Mutations in a nanobody designed against a thioesterase domain-containing protein

The target was a thioesterase domain-containing protein, or possibly one domain of it: MDDYKEKILKVCNESSKNTLMQTLEIDYVDIGEDFLVGRMPVSPKVHQPDGVLHGGATVALAESVGSMASYIFMDAEKLFVRGIEISANHVKSVKEGYVYARASFLHKGRTTQLWEIKITDEEKNLISICKLTTVALPRK

The starting nanobody, numbered sequentially rather than by an antibody scheme, was: EVQLVESGGGLVQPGRSLTLSCAASGFDSSNYVLGWYRQAPGKQRELVAAIYNSMKIYADSVKGRFTISRDNAKNSIYLQMNSLRPEDTALYYCAAFSLRDGTDYWGQGTQVTVSS

This is the structural model for those sequences.
């Protein structure tokens, strides 16, 4: 019974209202023990001038999914977790459909975490590979 | 042996408060969704509240009145129930659910009765 998965994703998606995630139509679509998946539609409003997905929009998707994953998988009641660096290598153009961002840990340190965020199209071809560094600090 | 043991149920007057506790043993609950379900006579069992790491989920009927919390050192979760109403009367179950493989565990339940 996957009732809890759907409920967790609903809470994640409700937190996106009145934010950049709503503007880009990012929604969270899968969660597991150590990963989170979000997606974003590709339409002219996120194109760059050549009519393909803007690399910056891809990074916004990656950062959004990585940040939500950090909230879920770090102890957010005791820790303030902040992204401090994101990098991206864009390897394939996309004009339409959805792109999917899957965030998971590469390194889960007490103070520093490194996240892998793979961006794929609907056929699971790699679009971009992103890495997000987060820092976990005690709450005051 | 895996166990979820609820406690804290009882008879209370409307408007009062109770705290339910659930102690988990026999498994590592850190990667489980932990939560409370309730079943009133003649009704389907329904989710009341759940917690997964930092994420908290509440049924609409209890938002603002109930608070779920977790103590990892004691491997326990709690349900603070404030402003209790007669419609909160039910058998309350603690449950654990794995997102990895769908394994679930259930307690035997603790009765909460809200009556004048």
């Amino acid at each position: 019974m996957d009732d809890y998965k759907e409920k967790i994703l609903k809470v994640c998606n409700e937190s996106s209202k009145n934010t950049l995630m709503q503007t880009l139509e990012i929604d969270y679509v899968d969660i597991g023990e150590d990963f989170l998946v979000g997606r974003m539609p590709v339409s002219p409003k996120v194109h760059q001038p050549d009519g393909v997905l803007h690399g910056g929009a891809t990074v916004a998707l990656a950062e959004s999914v990585g940040s939500m994953a950090s909230y879920i998988f770090m102890d957010a009641e005791k820790l303030f977790v902040r992204g401090i660096e994101i990098s991206a290598n864009h390897v394939k153009s996309v004009k339409e459909g959805y792109v999917y961002a899957r965030a998971s840990f590469l390194h889960k340190g007490r103070t520093t975490q490194l996240w892998e965020i793979k961006i794929t199209d609907e056929e699971k071809n790699l679009i971009s590979i992103c890495k997000l560094t987060t820092v976990a600090l005690p709450r005051k | 042996e895996v166990q979820l043991v609820e406690s804290g149920g009882g008879l209370v007057q409307p408007g009062r408060s109770l705290t339910l506790s659930c102690a988990a043993s026999g498994f590592d609950s850190s990667n489980y969704v932990l939560g409370w379900y309730r079943q009133a006579p003649g009704k389907q069992r329904e989710l009341v509240a759940a917690i997964y790491n930092s994420m908290k989920i509440y049924a609409d009927s209890v938002k603002g009145r109930f608070t779920i919390s977790r103590d990892n050192a004691k491997n326990s979760i709690y349900l603070q129930m404030n402003s209790l109403r007669p419609e909160d009367t039910a058998l309350y179950y603690c449950a654990a659910f794995s997102l990895r493989d769908g394994t679930d565990y259930w307690g035997q339940g603790t009765q909460v009765t809200v009556s004048s």

All structures and binding effects here were computed, and it would take experiments to confirm them.

In the first round, the Lys56Arg+Ala95Val variant was predicted to perform worse against the target than the starting design, which remained the current lead. The binder's Lys56, in CDR2, had formed a salt bridge with target Glu77, while framework Ala95 only grazed target Tyr4. Arginine kept the positive charge in a different shape, and valine added bulk. The variant could not be placed reliably on the target, and neither mutation could be singled out as the cause.

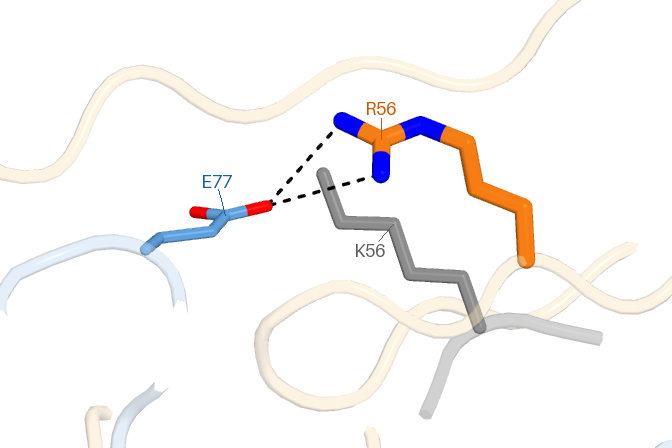
Lys56Arg beside target Glu77, with the old side chain in gray, the new one in orange and the target in blue. In every panel, a dashed line is a polar contact in that particular model; a bond that most other predictions lack is treated as absent in the text.

Swapped into the current lead in round two, Lys56Asp impaired predicted binding and was dropped. No dependable model of the complex emerged. A reasonable inference is that reversing the charge removed the salt bridge and set a carboxylate near the equally negative target Glu77.

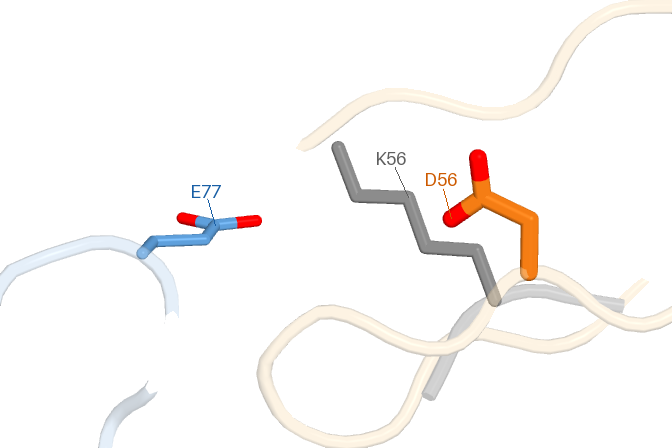
Lys56Asp in the binder, shown with target Glu77.

Asn31His in the binder, tried in round three, was expected to leave affinity about intact. This CDR1 asparagine had both rested against target Glu33 and hydrogen-bonded to it. Histidine kept the contact without the hydrogen bond, which suggests that the bond contributed little. The current lead retained Asn31.

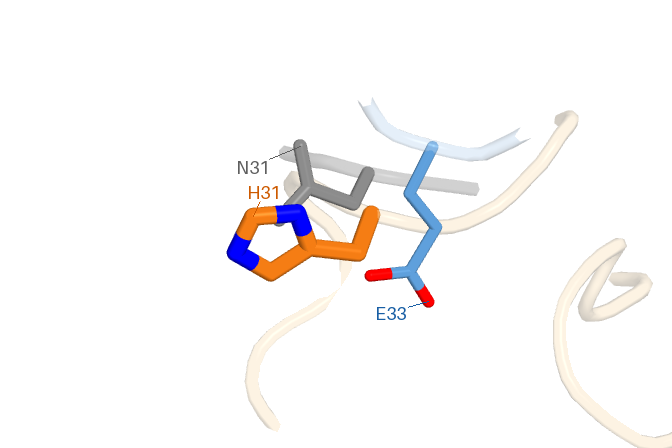
Asn31His in the binder, next to target Glu33.

Carrying Tyr52Phe in round four, the binder was modelled to bind better, and it became the current lead. Tyr52, in CDR2, had sat against a hydrophobic patch made of target Ile8, Ile31, Ile72 and Phe73. Phenylalanine preserved those contacts and also touched target Glu33. The two side chains differ only by a hydroxyl, so the patch probably favored a ring with no polar group to strip of water.

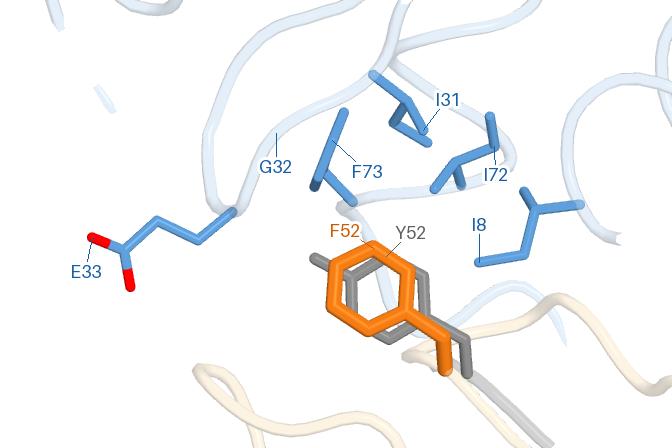
Tyr52Phe among target Ile8, Ile31, Glu33, Ile72 and Phe73.

I'd call round five's Ala50Lys a heavy loser for predicted binding, and it was not kept. The small CDR2 alanine had lain against target Tyr4, as did the lysine, but the surrounding interface shifted. Binder Leu47, Leu99 and Arg100 lost their packing against target Lys7, Gly32 and Glu33, respectively, while binder Ile57 picked up target Val11. There was probably too little room here for a long, charged side chain.

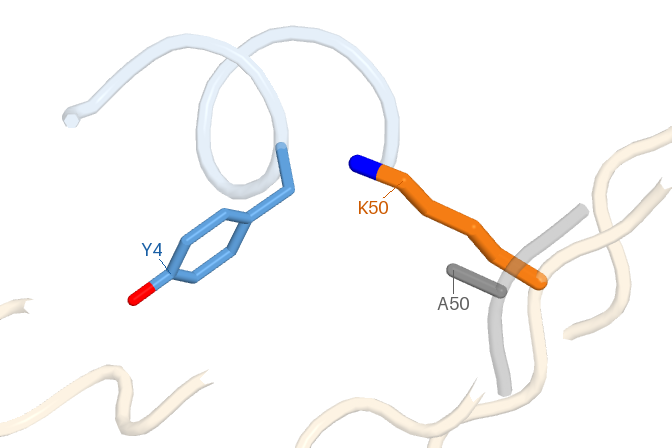
Ala50Lys in the binder, shown with target Tyr4.

In round six, the Gly102Val variant was computed to perform worse against the target than the current lead, so glycine stayed. Gly102, in CDR3, had only brushed target Met1, and valine found no lasting partner. Over in CDR2, binder Asn53 stopped touching target Ile72, and binder Ser54 lost its backbone-to-backbone hydrogen bond with that residue. The local contacts did not explain this effect on another loop.

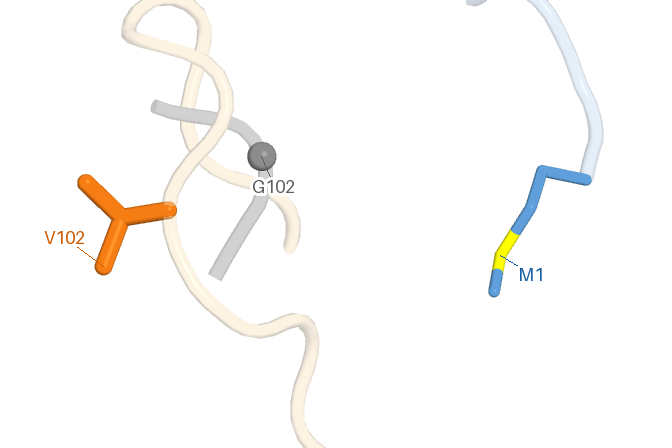
Gly102Val in the binder, near target Met1.

Introduced into the current lead in round seven, Phe52Val sharply impaired predicted binding and was discarded. The ring had spanned target Ile8, Ile31, Glu33, Ile72 and Phe73, whereas valine reached only Ile8. Binder Tyr37 also lost its hydrogen bond and packing with target Tyr4, and rearranged CDR2 contacts did not compensate. Hydrophobicity alone was apparently insufficient without the breadth of a ring.

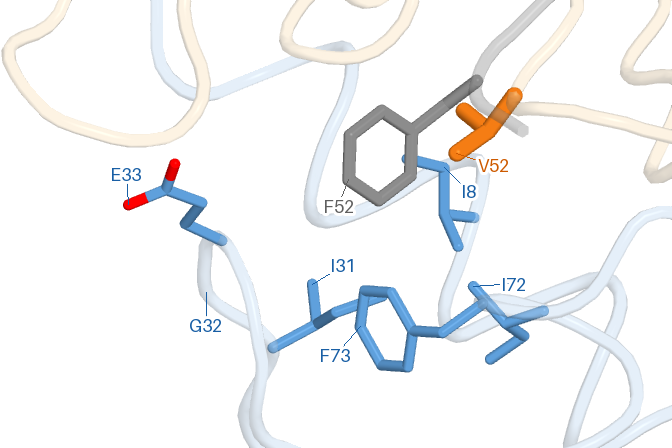
Phe52Val among target Ile8, Ile31, Glu33, Ile72 and Phe73.

In round eight, Asn53Gln+Ile57Leu in the binder's CDR2 was expected to raise affinity, and both mutations entered the current lead. Gln53 lay against target Ile72 and Phe73, as asparagine had. Leu57 kept isoleucine's contacts with target Lys7 and Ile8 and extended to Val11, while binder Met55 gained a contact with target Ile8. A closer fit along this target helix is a plausible explanation, but neither mutation was tested alone.

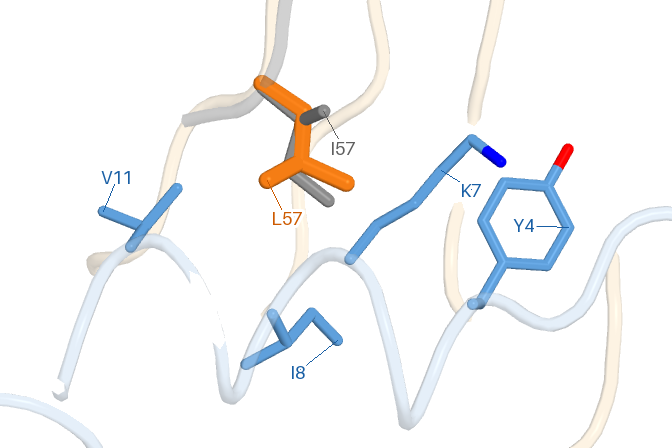
Ile57Leu alongside target Tyr4, Lys7, Ile8 and Val11.

With Leu57Glu in round nine, the binder was predicted to bind far worse than the current lead, which kept its leucine. Glutamate held on to target Val11 but lost Lys7 and Ile8, and no salt bridge to that lysine appeared. This face of the helix seemed to offer mainly nonpolar packing, a poor setting for a carboxylate.

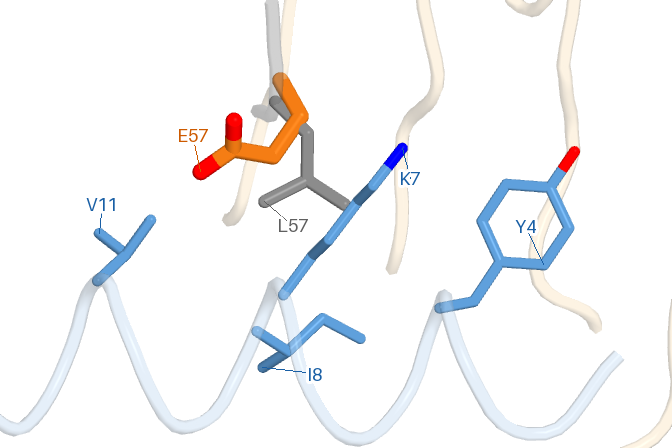
Leu57Glu alongside target Tyr4, Lys7, Ile8 and Val11.

I'd rate Gln53Leu, from round ten, a large loss for modelled binding, and Gln53 stayed. Glutamine had touched target Ile72 and Phe73, but leucine touched only Ile72. The neighboring binder Ser54 also lost its packing and its backbone-to-backbone hydrogen bond with target Ile72. Although the partners were hydrophobic, branched leucine may have seated the loop less well than either amide had.

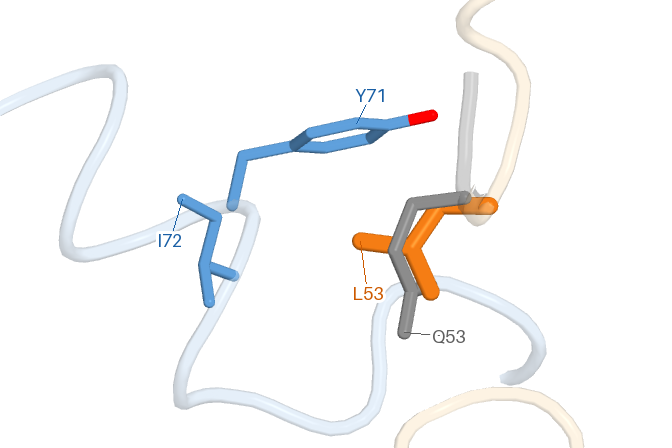
Gln53Leu near target Tyr71 and Ile72, with the old binder overlaid on the new pose.

Against the target, round eleven's Val33Gln variant was predicted to perform worse than the current lead and was set aside. Both side chains at this CDR1 position met target Tyr4, but with glutamine present, binder Leu47 and Ala50 no longer did. The longer, polar side chain may have disturbed the nonpolar cluster around that ring.

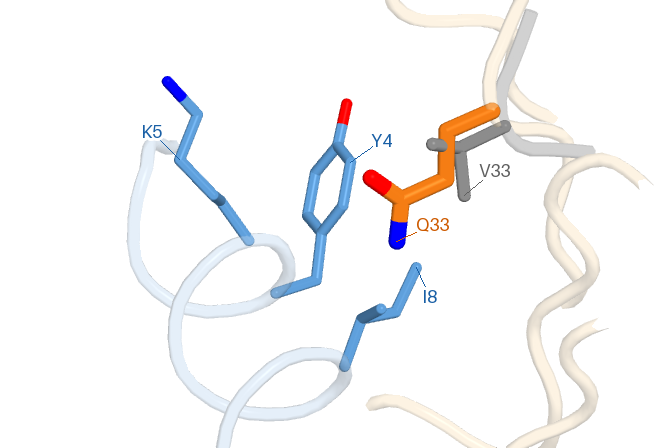
Val33Gln beside target Tyr4, Lys5 and Ile8.

Swapped into the current lead in round twelve, Leu57Asn weakened computed binding and was not adopted. Like glutamate, asparagine gave up target Lys7 and Ile8 and touched only Val11. Since asparagine is neutral and close to leucine in size, the result pointed to a need for nonpolar surface here.

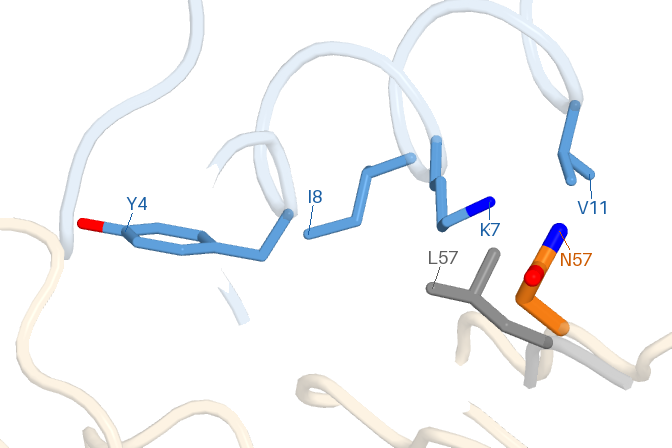
Leu57Asn alongside target Tyr4, Lys7, Ile8 and Val11.

Leu99Glu in the binder's CDR3, in round thirteen, was expected to lower affinity greatly and was rejected. Leucine had rested on target Lys5 and Gly32. The variant was modelled in a different pose, where Glu99 hydrogen-bonded to target His107, Thr111 and Thr112. Those bonds lay outside the original site, so they more likely signalled a poor fit for glutamate in the old pose than a useful alternative.

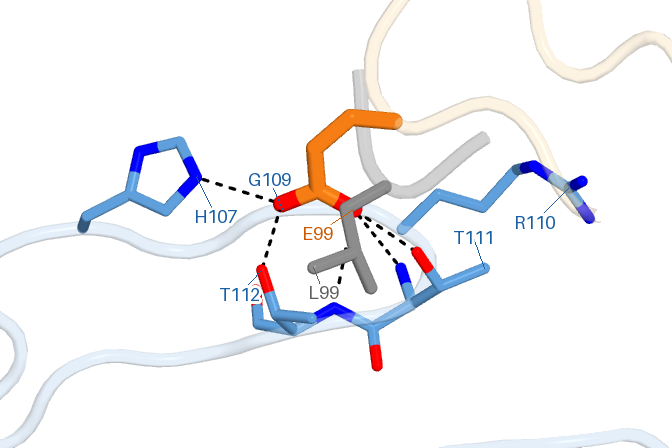
Leu99Glu near target His107, Gly109, Thr111 and Thr112, with the old binder overlaid on the new pose.

Carrying Leu99Phe in round fourteen, the binder was predicted to bind better than the current lead and replaced it. Phenylalanine kept target Lys5 and Gly32 and added Tyr4, Ile8 and Glu33. The binder's framework engaged further too: Tyr37 met target Met1 and hydrogen-bonded to the backbone of target Asp2, which binder Leu47 now also touched. The broad ring probably filled space that leucine had left open, helping the binder settle against the start of the target chain.

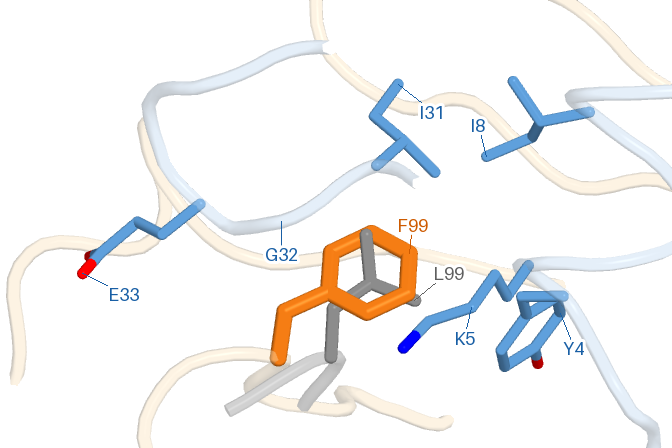
Leu99Phe among target Tyr4, Lys5, Ile8, Gly32 and Glu33.

I'd call round fifteen's Lys56Leu+Phe99Met a loser by a wide margin for predicted binding, and neither mutation was kept. Leu56 could not make the salt bridge to target Glu77 and had no stable contact. Met99 touched target Lys5, Ile31, Gly32 and Glu33 but missed Tyr4 and Ile8. The contacts of binder Tyr37 and Leu47 with target Met1 and Asp2 also disappeared. Either mutation, or both, could have been responsible.

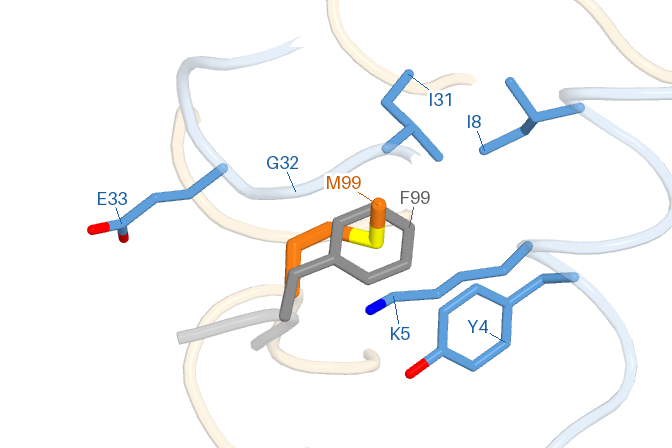
Phe99Met among target Tyr4, Lys5, Ile8, Ile31, Gly32 and Glu33.

In round sixteen, the Val33Thr variant was computed to perform far worse against the target than the current lead, so valine stayed. Threonine still met target Tyr4, and binder Leu57 regained a lapsed contact with target Val11, but binder Tyr37 and Leu47 lost their hold on the Met1 and Asp2 end of the target. Threonine nearly matches valine in shape, so the likely cost was a hydroxyl in a nonpolar setting, although the contacts did not explain the size of the drop.

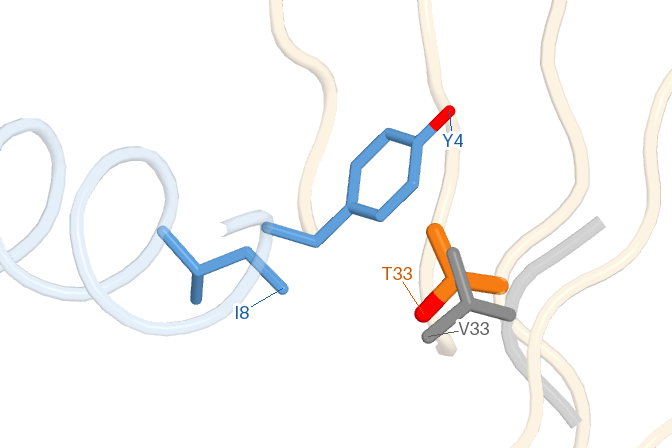
Val33Thr beside target Tyr4 and Ile8.

Placed in the current lead in round seventeen, Ser54Ala+Phe99Tyr severely impaired predicted binding and was dropped. Binder Ser54 had hydrogen-bonded to the target backbone at Tyr71, Ile72, Met74 and Ala76, and alanine has no hydroxyl for such bonds. Tyrosine meanwhile added a hydroxyl to the ring lying against target Tyr4 and Ile8. Both were plausible liabilities, but the variant gave no trustworthy pose and their effects could not be separated.

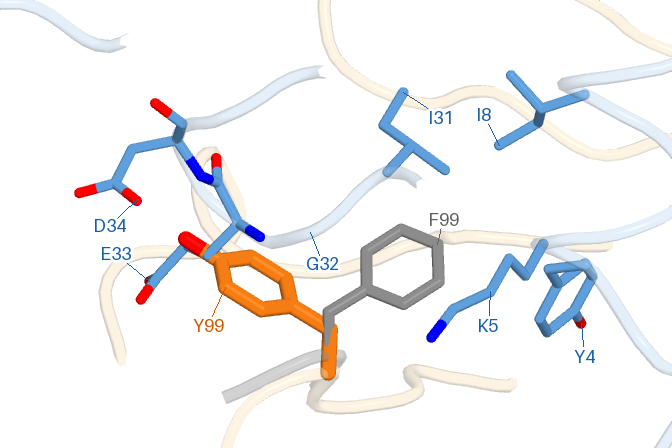
Phe99Tyr near target Tyr4, Lys5, Ile8, Gly32 and Glu33, with the variant overlaid on the earlier design's pose.

Leu57Asp in the binder, in round eighteen, was expected to lower affinity steeply and was not carried forward. Aspartate traded leucine's contacts with target Lys7 and Ile8 for Val11, and binder Tyr37 and Leu47 again let go of the target's first residues. As with glutamate, a negative charge seemed to compound the loss of nonpolar packing.

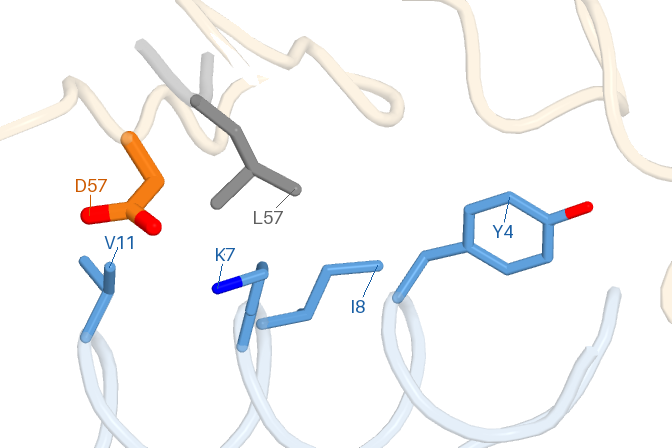
Leu57Asp alongside target Tyr4, Lys7, Ile8 and Val11.

The best design overall came from round fourteen and carried Tyr52Phe+Asn53Gln+Ile57Leu+Leu99Phe. It had a confidently modelled interface and was predicted to bind far better than the starting nanobody.

Its sequence was: EVQLVESGGGLVQPGRSLTLSCAASGFDSSNYVLGWYRQAPGKQRELVAAIFQSMKLYADSVKGRFTISRDNAKNSIYLQMNSLRPEDTALYYCAAFSFRDGTDYWGQGTQVTVSS

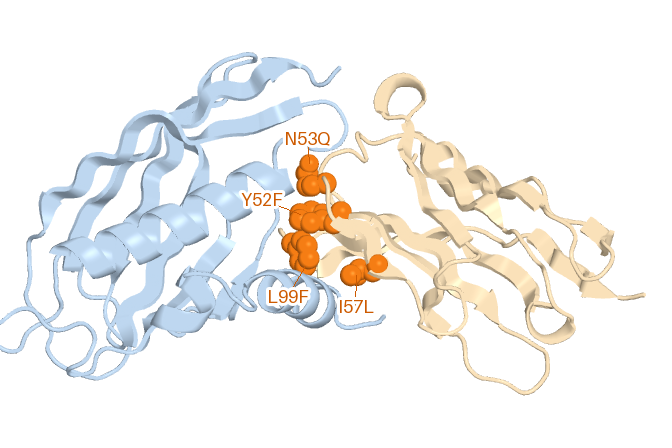
The final complex, with the target in pale blue, the binder in pale orange and side chains that differ from the start as orange spheres.

For this target, the predictions favor phenylalanine at binder positions 52 and 99. Phe52 covered target Ile8, Ile31, Glu33 and Phe73, while Phe99 linked the target helix bearing Tyr4, Lys5 and Ile8 to the loop at Gly32 and Glu33. They also favor leucine at binder position 57, against target Lys7 and Ile8, together with glutamine at 53, against target Ile72 and Phe73. Around target Tyr4, the preference is for small nonpolar side chains, binder Val33 and Ala50, with binder Tyr37, Leu47 and Phe97 completing the cluster.

The polar contacts that appear worth preserving are binder Lys56 with target Glu77 and binder Ser54 with the target backbone, though Ser54 was never changed alone. Binder Arg100 formed a salt bridge with target Glu33 but went untested, and binder position 31 tolerated histidine. In the binder, the predictions argue against acidic residues at 56, 57 or 99, polar ones at 33 or 57, lysine at 50, leucine at 53, and valine at 52 or 102.